# Designing a minibinder against GreA

The target is the bacterial transcription elongation factor GreA.

Target sequence: MEKVPMTAAGHAALESELKRRTSEERPRIIELIAEARGHGDLSENAEYHAAKEAHSLNEGRIMELEDKLSRAEIIDVAKLSGSTTIKFGATVTLVDEDTDEEMKYQIVGDVEADVKQGKISISSPIARALIGKSKSDTVEVATPGGARSYEILSVKYS

Starting binder sequence: GEEEARRRARELVAWMKEHWRDLPEQKRGEESFRKFVEHLEKTDDPRTKRFILRLMLGMVESFKRELADSFERYGGVELIDEVERLIRELLR

Backbone model:
């Protein structure tokens, strides 16, 4: 069984979402389905079809959350405080050696990755290149346009 | 009115497309919300409009709870709050 690594914060967020979807959204959607049925012909009932779509989406997400939570491997980032080597959960400040652009990423699980929020997946090419490295190291990441080189400016664990 | 609510809801869809482009879980929510906006546009039955608006309100509330950080980081808080307000006004 493949484990799903995530930060403690990521795990708590998934648990909170699962609770909301099962205790609040599911009952509300079931009530809406029952209401739509009371409006008559189900085969042409736009309300029924819309409510069923909402139900299908919510149930699908619940199944995904249950599966990921059942396979969760929780990494407590706070217990890594003081580490100088890049591991899961590290917040890394980089500089692109070609453009001098600085960027800051936290290495997290696939389930919580959001590049626009500075969270990159442990399985991404850049994260894989960063694992095991330390401040002042340089890493190369292959791209379709060629290798991109980054220097590691800092490594922190909040 | 309803026209203003639809306009702001379409703006929310565009905002989500821009900021959730590479986020499969969130993209599914965006696609469903867009479909409900389209359903609202296509129906002229007031009862059905209210039913669709209630579904849309539930989705907006879920987005706000689950994705608050994304809305705050990318400046979408005012937009989603306004969409919520407009839907609630139509449901009064």
């Amino acid at each position: 069984m493949e484990k799903v690594p995530m930060t403690a914060a990521g795990h708590a967020a998934l648990e909170s979402e699962l609770k909301r979807r099962t205790s609040e959204e599911r009952p509300r959607i079931i009530e809406l389905i029952a209401e739509a049925r009371g409006h008559g012909d189900l085969s042409e009932n736009a309300e029924y079809h819309a409510a069923k779509e909402a139900h299908s989406l919510n149930e699908g997400r619940i199944m995904e959350l249950e599966d990921k939570l059942s396979r969760a491997e929780i990494i407590d980032v706070a217990k890594l405080s003081g580490s100088t080597t890049i591991k899961f959960g590290a917040t890394v400040t980089l500089v692109d050696e070609d453009t001098d652009e600085e960027m800051k990423y936290q290495i997290v699980g696939d389930v919580e990755a959001d590049v626009k929020q500075g969270k990159i997946s442990i399985s991404s090419p850049i994260a894989r290149a960063l694992i095991g490295k330390s401040k002042s190291d340089t890493v190369e990441v292959a791209t379709p346009g060629g290798a991109r080189s980054y220097e590691i400016l800092s490594v922190k664990y909040s | 009115g309803e026209e203003e609510a639809r306009r702001r809801a379409r703006e929310l869809v565009a905002w989500m497309k821009e900021h959730w482009r590479d986020l499969p879980e969130q993209k599914r929510g965006e696609e469903s919300f867009r479909k409900f906006v389209e359903h609202l546009e296509k129906t002229d039955d007031p009862r059905t409009k209210r039913f669709i608006l209630r579904l849309m309100l539930g989705m907006v509330e879920s987005f706000k709870r689950e994705l608050a950080d994304s809305f705050e980081r990318y400046g979408g808080v005012e937009l989603i709050d306004e969409v919520e307000r407009l839907i609630r006004e139509l449901l009064r």

All structures and binding outcomes here are computed rather than measured.

## The ends and middle of the interface

What do Arg73Glu and Tyr74Phe do in the binder's third helix, where Arg73 rests against GreA's Gln117 and Tyr74 against its Lys116? Predicted binding is about the same, so the starting design stays. Glu73 now lies against the target's Lys116, which Phe74 only grazes. This edge seems to accept different chemistry, even a reversed charge.

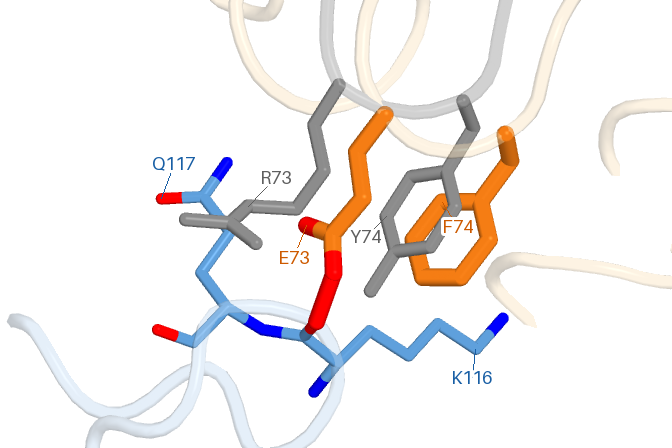
Arg73Glu and Tyr74Phe near GreA's Lys116 and Gln117, with old side chains in gray, new ones in orange and target residues in blue. The close-ups each come from a single predicted structure, whose polar contacts are dashed; a bond that most other predictions lack is treated as absent in the text.

What if Phe36Glu is paired with Arg54Leu? The binder's Phe36, in the second helix, covers GreA's Ala50, while Arg54, in the third, forms a salt bridge with its Glu35. The mutant is a far poorer predicted binder and is dropped. It cannot be placed reliably on the target. A charge facing a nonpolar patch and the loss of a salt bridge could each be costly.

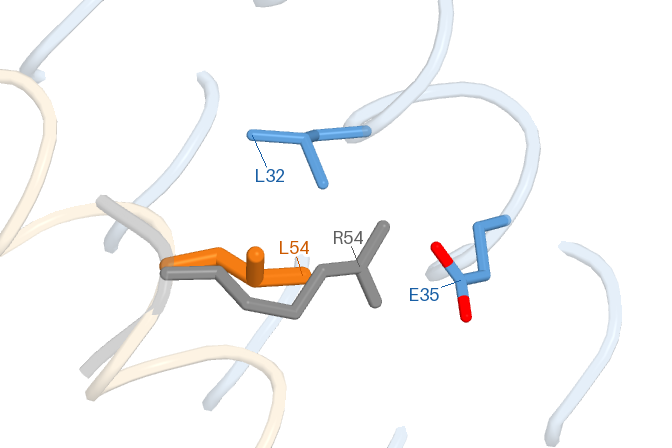
Arg54Leu beside GreA's Leu32 and Glu35.

Does Leu23Ala matter, in a binder loop where leucine just brushes GreA's Ala113? Expected affinity is essentially unchanged, and the swap is not kept. Ala23 makes no lasting contact with the target, and although a few contacts shift elsewhere, the leucine probably contributes little.

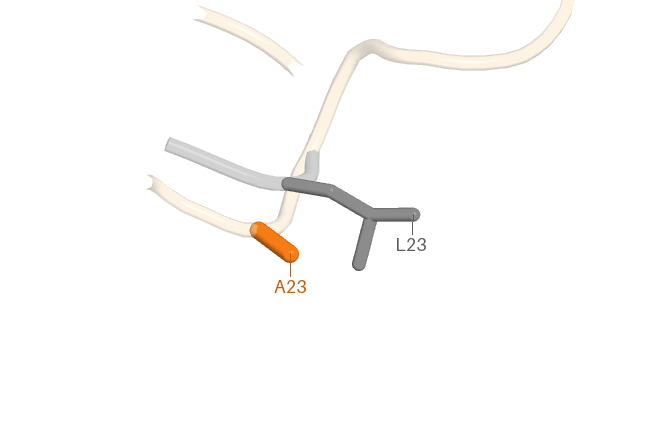
Leu23Ala, with the old binder laid onto the new pose and no target residue near enough to draw.

How do Arg28His, Lys35Arg, Asp69Tyr and Tyr74Asn fare together? In the binder's second helix, Arg28 touches GreA's Leu57 and pairs with its Glu64, and Lys35 pairs with its Glu53. In the third, Asp69 grazes the target's Gln117 and Tyr74 meets its Lys116. The set is predicted to weaken binding and is discarded. No dependable pose emerges. Losing the Arg28 salt bridge is a plausible cause, but the swaps cannot be separated.

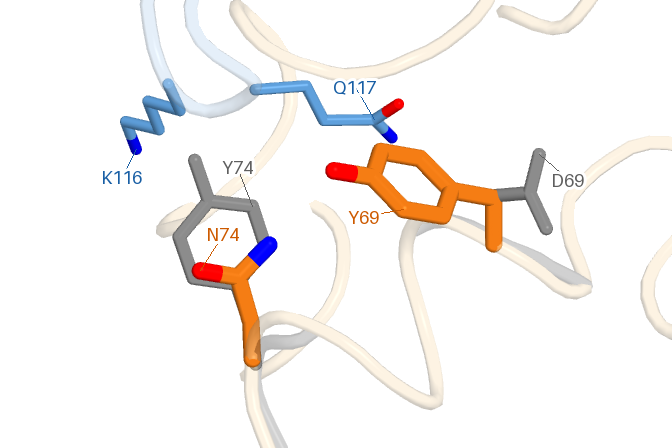
Asp69Tyr and Tyr74Asn, laid onto the earlier design's pose, near GreA's Lys116 and Gln117.

## The face along GreA's helices

What follows from Phe36Tyr, Phe51Trp, Ser62Arg and Arg65Ile? Besides the Phe36 contact with GreA's Ala50, this involves much of the binder's third helix. Phe51 nestles among the target's Leu32, Glu35, Ala36, Glu47 and Ala51, Ser62 hydrogen-bonds to its Glu25, and Arg65 pairs with its Glu24 while lying against its like-charged Arg20. The swaps are expected to reduce affinity sharply and are left behind. The pose is uncertain, though larger side chains at binder positions 51 and 62 may crowd the interface.

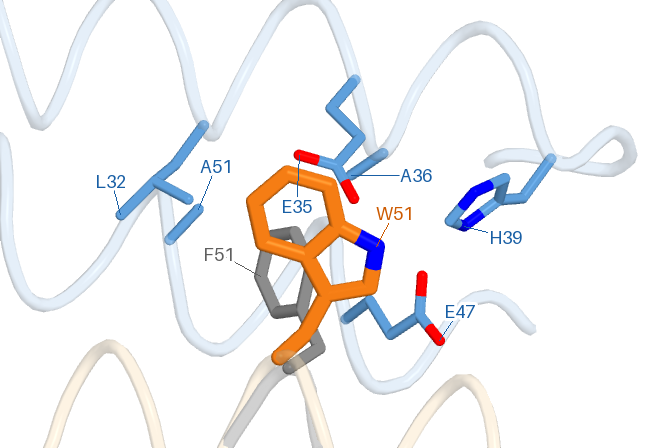
Phe51Trp, laid onto the earlier design's pose, among GreA's Leu32, Glu35, Ala36, His39, Glu47 and Ala51.

What does Ser32Gly do in the binder's second helix, where serine lightly touches GreA's Glu53 and Leu57? It is predicted to strengthen binding, and this mutant becomes the best design so far. Gly32 only skims the target's Leu57, while the binder's His39 gains a hydrogen bond to GreA's Glu53. Glycine usually destabilizes a helix, but here removing the side chain may let the surfaces settle together.

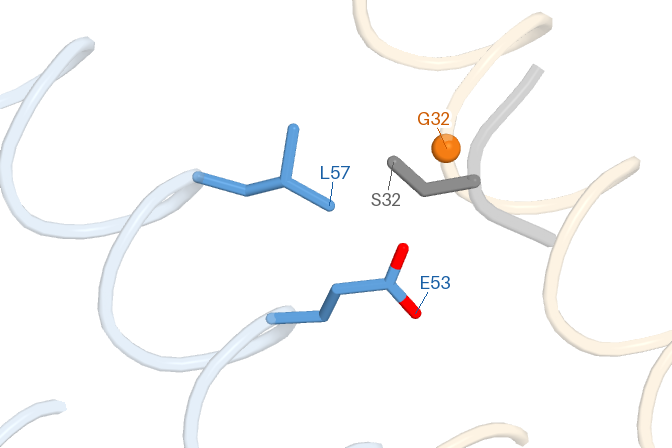
Ser32Gly opposite GreA's Glu53 and Leu57.

How does the design respond to Arg47Gln with Phe51Met? Early in the binder's third helix, Arg47 leans on GreA's His39 and forms a salt bridge with its Glu47, beside the pocket that holds the binder's Phe51. The pair is predicted to weaken binding greatly and is rejected. There is no trustworthy pose to inspect. Glutamine lacks the charge and methionine lacks the flat ring, and either loss could matter.

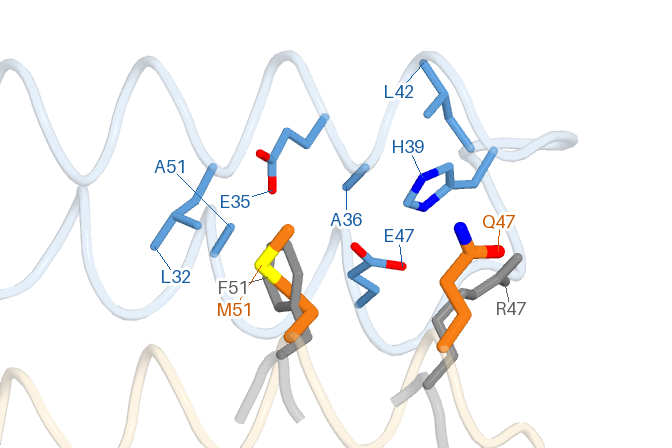
Phe51Met and Arg47Gln among GreA's Leu32, Glu35, Ala36, His39, Leu42, Glu47 and Ala51.

What about Arg54Glu, Ser62Tyr, Glu66Lys and Arg73Glu? In the best design so far, Arg54 pairs with GreA's Glu35 and Ser62 hydrogen-bonds to its Arg20 and Arg21. The binder's Glu66 pairs with the target's Arg20 beside its Glu17, and Arg73 meets its Lys116 and Gln117. This mutant is a much poorer predicted binder and goes no further. Its placement is unresolved, but Glu54 and Lys66 would each turn a salt bridge into a likely repulsion, and Tyr62 adds bulk.

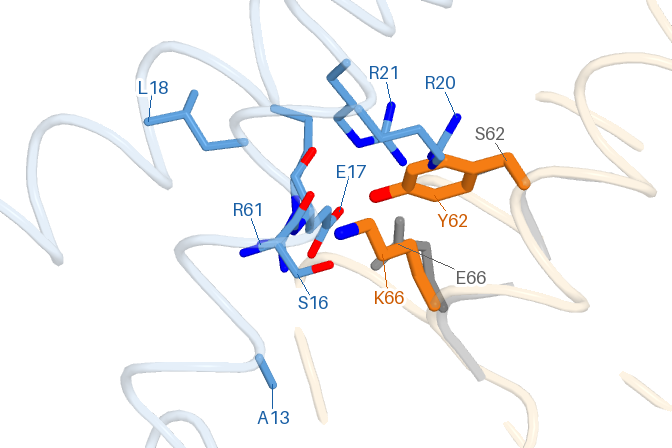
Glu66Lys and Ser62Tyr, laid onto the earlier design's pose, near target residues including Glu17, Arg20, Arg21 and Arg61.

What does Arg47Glu do alone, replacing the arginine that meets GreA's His39 and Glu47? It is expected to reduce affinity greatly, so arginine stays. No reliable pose is found, but the single swap pins the effect on this position. A negative side chain facing the target's Glu47 probably replaces attraction with repulsion.

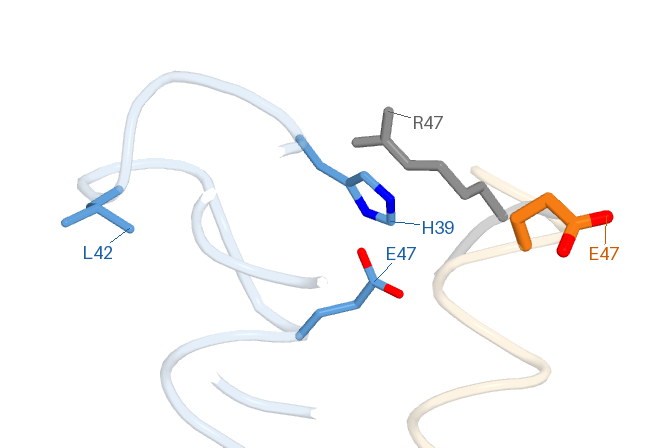
Arg47Glu beside GreA's His39, Leu42 and Glu47.

What happens with Gly29Asp and Lys35Arg in the binder's second helix? Gly29 has no regular partner on the target, and Lys35 at this stage only grazes GreA's Glu53. The mutant is a better predicted binder, and both swaps join Ser32Gly in the best design so far. Arg35 forms a salt bridge with the target's Glu53, and Asp29 just reaches its Arg21. Arginine's broad charged tip may engage the glutamate more easily, though neither swap is tested alone.

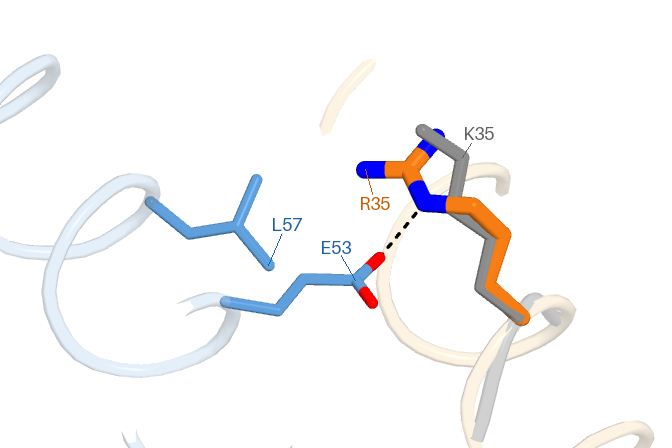
Lys35Arg near GreA's Glu53 and Leu57.

How does Leu55Val play out in the binder's third helix, where leucine sits against GreA's Leu32, Ala50 and Ala51? It is predicted to weaken binding markedly, and leucine is retained. The mutant has no well-defined pose. With the surrounding residues as they are, the shorter valine may leave a gap over this nonpolar patch.

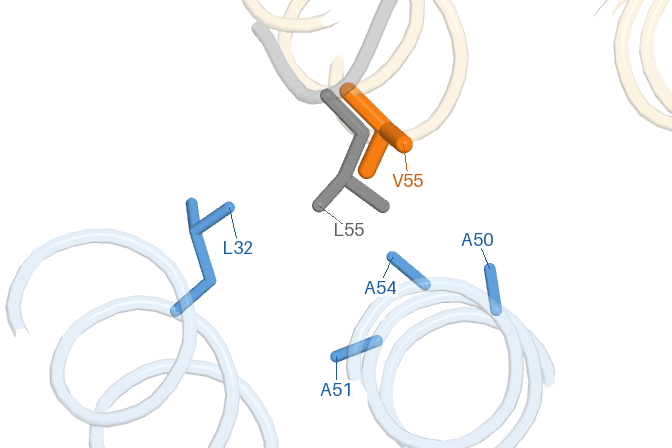
Leu55Val facing GreA's Leu32, Ala50, Ala51 and Ala54.

Does Ser62Asn make a difference, with the serine now only brushing GreA's Arg21 and Glu25? Predicted binding holds level, and the swap is set aside. Asn62 hydrogen-bonds to the target's Arg20. Such a bond may largely replace one to water, giving little net gain.

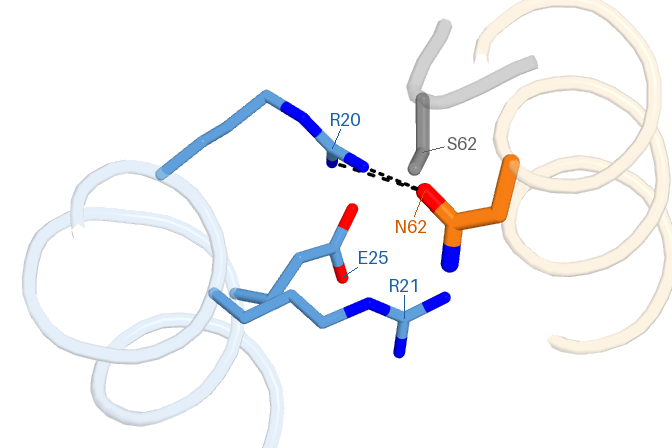
Ser62Asn near GreA's Arg20, Arg21 and Glu25.

What is the effect of Phe36Val, where the binder's ring now spans GreA's Ala50, Glu53 and Ala54? The mutant is a poorer predicted binder and is not adopted. Val36 scarcely reaches the target's Ala50. The binder's His39 trades its hydrogen bond to GreA's Glu53 for contact with its His49 and Ala50, and the binder's Thr48 loses a backbone hydrogen bond to GreA's Glu47. In this setting, valine seems too small to fill the ring's space.

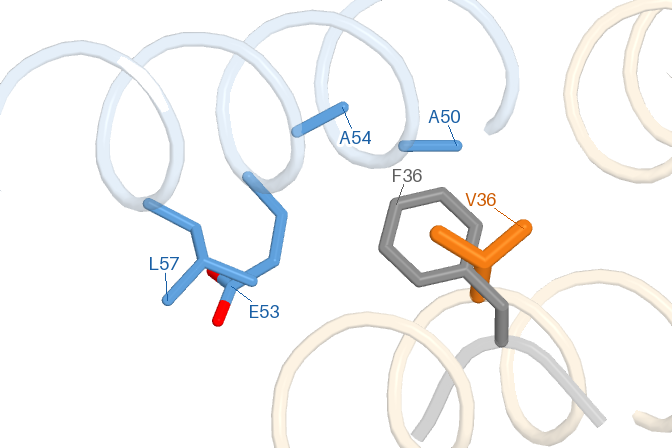
Phe36Val opposite GreA's Ala50, Glu53, Ala54 and Leu57.

## The third helix and GreA's Lys116 loop

What comes of Glu61Gln with Arg73Tyr? The binder's Glu61 has no consistent target contact, while Arg73 lies along GreA's Lys116 and Gln117. Expected affinity hardly changes, and neither swap is kept. Gln61 also lacks a partner. Tyr73 keeps both neighbors and hydrogen-bonds to the backbone of the target's Lys116, and the binder's Arg28 gains contact with GreA's Leu57. These added contacts bring no evident benefit.

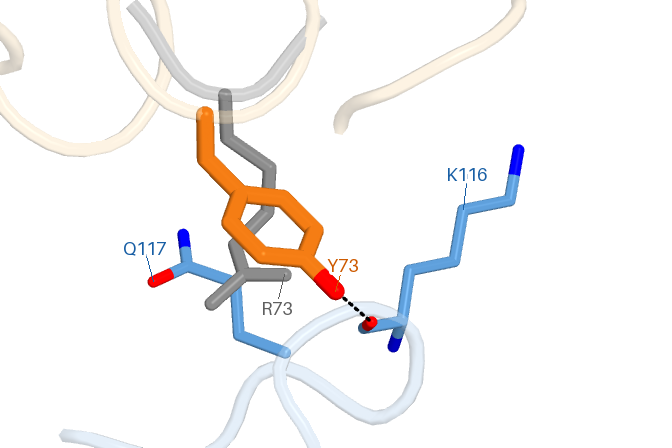
Arg73Tyr beside GreA's Lys116 and Gln117.

And Ser62Tyr with Arg73Lys, replacing a light touch on GreA's Arg21 and Glu25 and a contact with its Lys116 and Gln117? The pair is expected to reduce affinity steeply and is dropped. The pose is too uncertain to read. Since binder position 73 has tolerated glutamate and tyrosine, suspicion falls on the bulky Tyr62, although it is never tested alone.

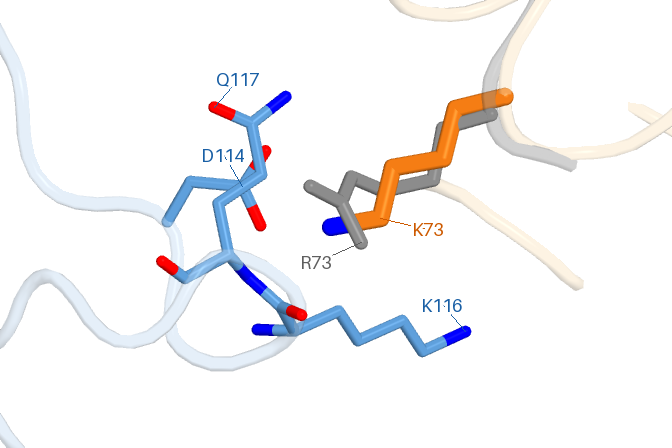
Arg73Lys near GreA's Asp114, Lys116 and Gln117.

## The patch around GreA's Ala50 and the outer edges

What happens when Phe36Val, Leu55Val, Ser62Asn and Leu67Arg come together? The binder's Phe36 covers GreA's Ala50, Glu53 and Ala54, Leu55 meets its Leu32, Ala50 and Ala51, and Ser62 grazes its Arg21 and Glu25. The binder's Leu67 has no stable target contact. The combination is expected to enhance affinity, and all four swaps enter the best design so far.

The binder shifts on the target. Both valines touch GreA's Ala50, and Val36 also meets its Glu53. Asn62 hydrogen-bonds to the target's Arg20 and rests against its Arg21. The binder's Arg28, His39 and Met59 gain contacts with GreA's Leu57, His49 and Glu53, respectively, and the binder's Asp45 moves away from GreA's like-charged Glu47. In exchange, the binder's Glu25 loses a salt bridge to GreA's Arg61, and the binder's His39 loses its hydrogen bond.

Alone, each valine is predicted to weaken binding and Asn62 is neutral, so the effects do not simply add. The smaller side chains may suit the shifted pose. Arg67 sits near the target's like-charged Arg61, a contact that does not explain the gain.

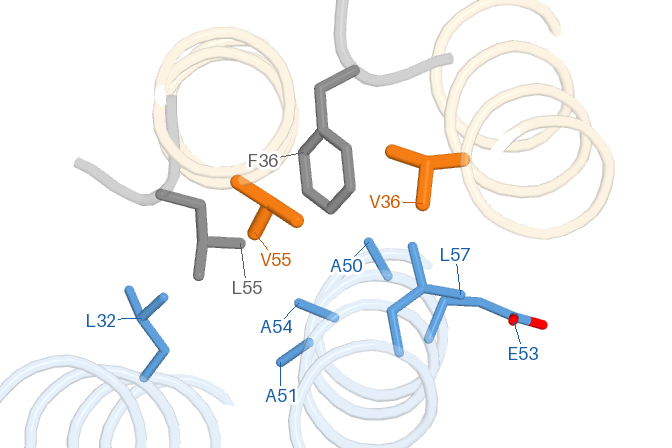
Leu55Val and Phe36Val facing GreA's Leu32, Ala50, Ala51, Glu53, Ala54 and Leu57.

What does His39Leu change in the binder's second helix, where histidine rests on GreA's His49? Predicted binding is much the same, so histidine stays. Leu39 spreads across the target's Ala46, His49 and Ala50, and the binder's Arg67 gains a salt bridge to GreA's Glu64. The binder's Thr48, however, loses its hydrogen bond to GreA's Glu47, so gains and losses may cancel.

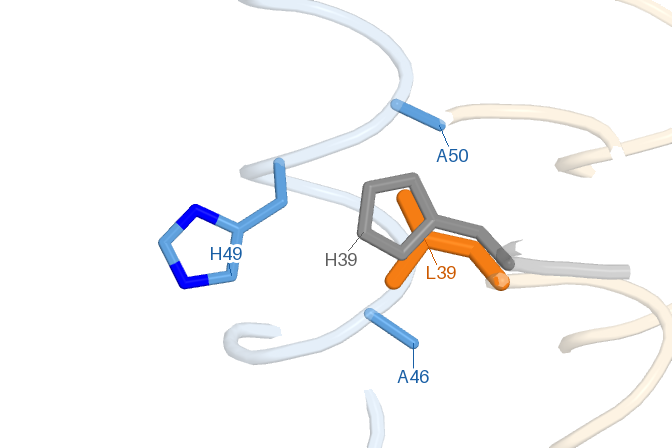
His39Leu beside GreA's Ala46, His49 and Ala50.

How does Glu72Asp fare in the binder's third helix, where glutamate lies against GreA's Lys116? It is a comparable predicted binder and is not carried forward. Asp72 keeps the contact and adds a salt bridge, while the binder's Arg28 gains a hydrogen bond to the backbone of GreA's Gly60. Water probably screens a charge pair at this edge, limiting its value.

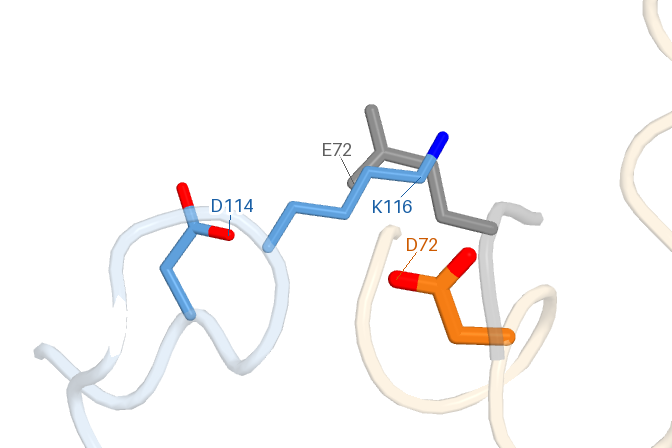
Glu72Asp near GreA's Asp114 and Lys116.

## The whole interface

The best design overall carries Gly29Asp, Ser32Gly, Lys35Arg, Phe36Val, Leu55Val, Ser62Asn and Leu67Arg. It is a far better predicted binder than the starting design, and its interface is modelled with confidence.

Final binder sequence: GEEEARRRARELVAWMKEHWRDLPEQKRDEEGFRRVVEHLEKTDDPRTKRFILRVMLGMVENFKRERADSFERYGGVELIDEVERLIRELLR

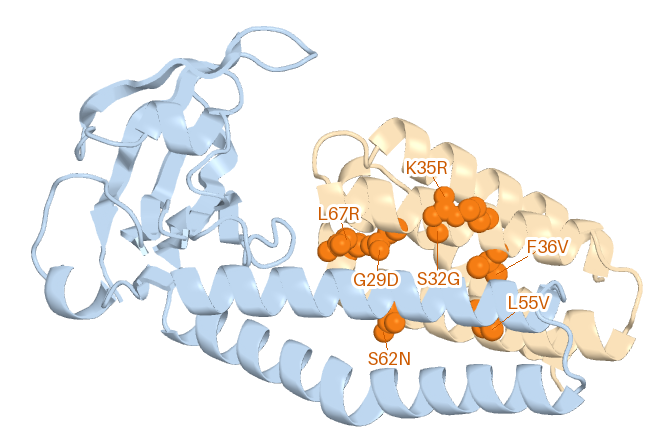
The final complex, with GreA in pale blue, the binder in pale orange and side chains that differ from the start as orange spheres.

The predictions favor a nonpolar center flanked by matched charges. The binder's Phe51 fills the pocket around GreA's Leu32, Ala36 and Ala51, and binder positions 36 and 55 cover its Ala50. Their preferred size depends on context: phenylalanine and leucine suit the earlier pose, while valines are favored only in the combination that includes Asn62 and Arg67, where Met59 also lies against the target. Glycine is preferred to serine at binder position 32.

Around that center, the favored design has arginines at 28, 35 and 54 facing GreA's Glu64, Glu53 and Glu35, respectively. It keeps Arg47, uses Thr48 to hydrogen-bond to the target's Glu47, and presents Glu66 and a compact polar residue at 62 to GreA's cluster of Arg20, Arg21 and Arg61. Binder positions 23, 39, 61 and 72 to 74 appear more forgiving.

The predictions argue against glutamate at binder position 47 and against shrinking 36 or 55 alone. Less certainly, because the evidence comes from combined swaps, they also disfavor replacing Phe51 or Arg54, reversing the charge at 66, and putting a bulky side chain at 62.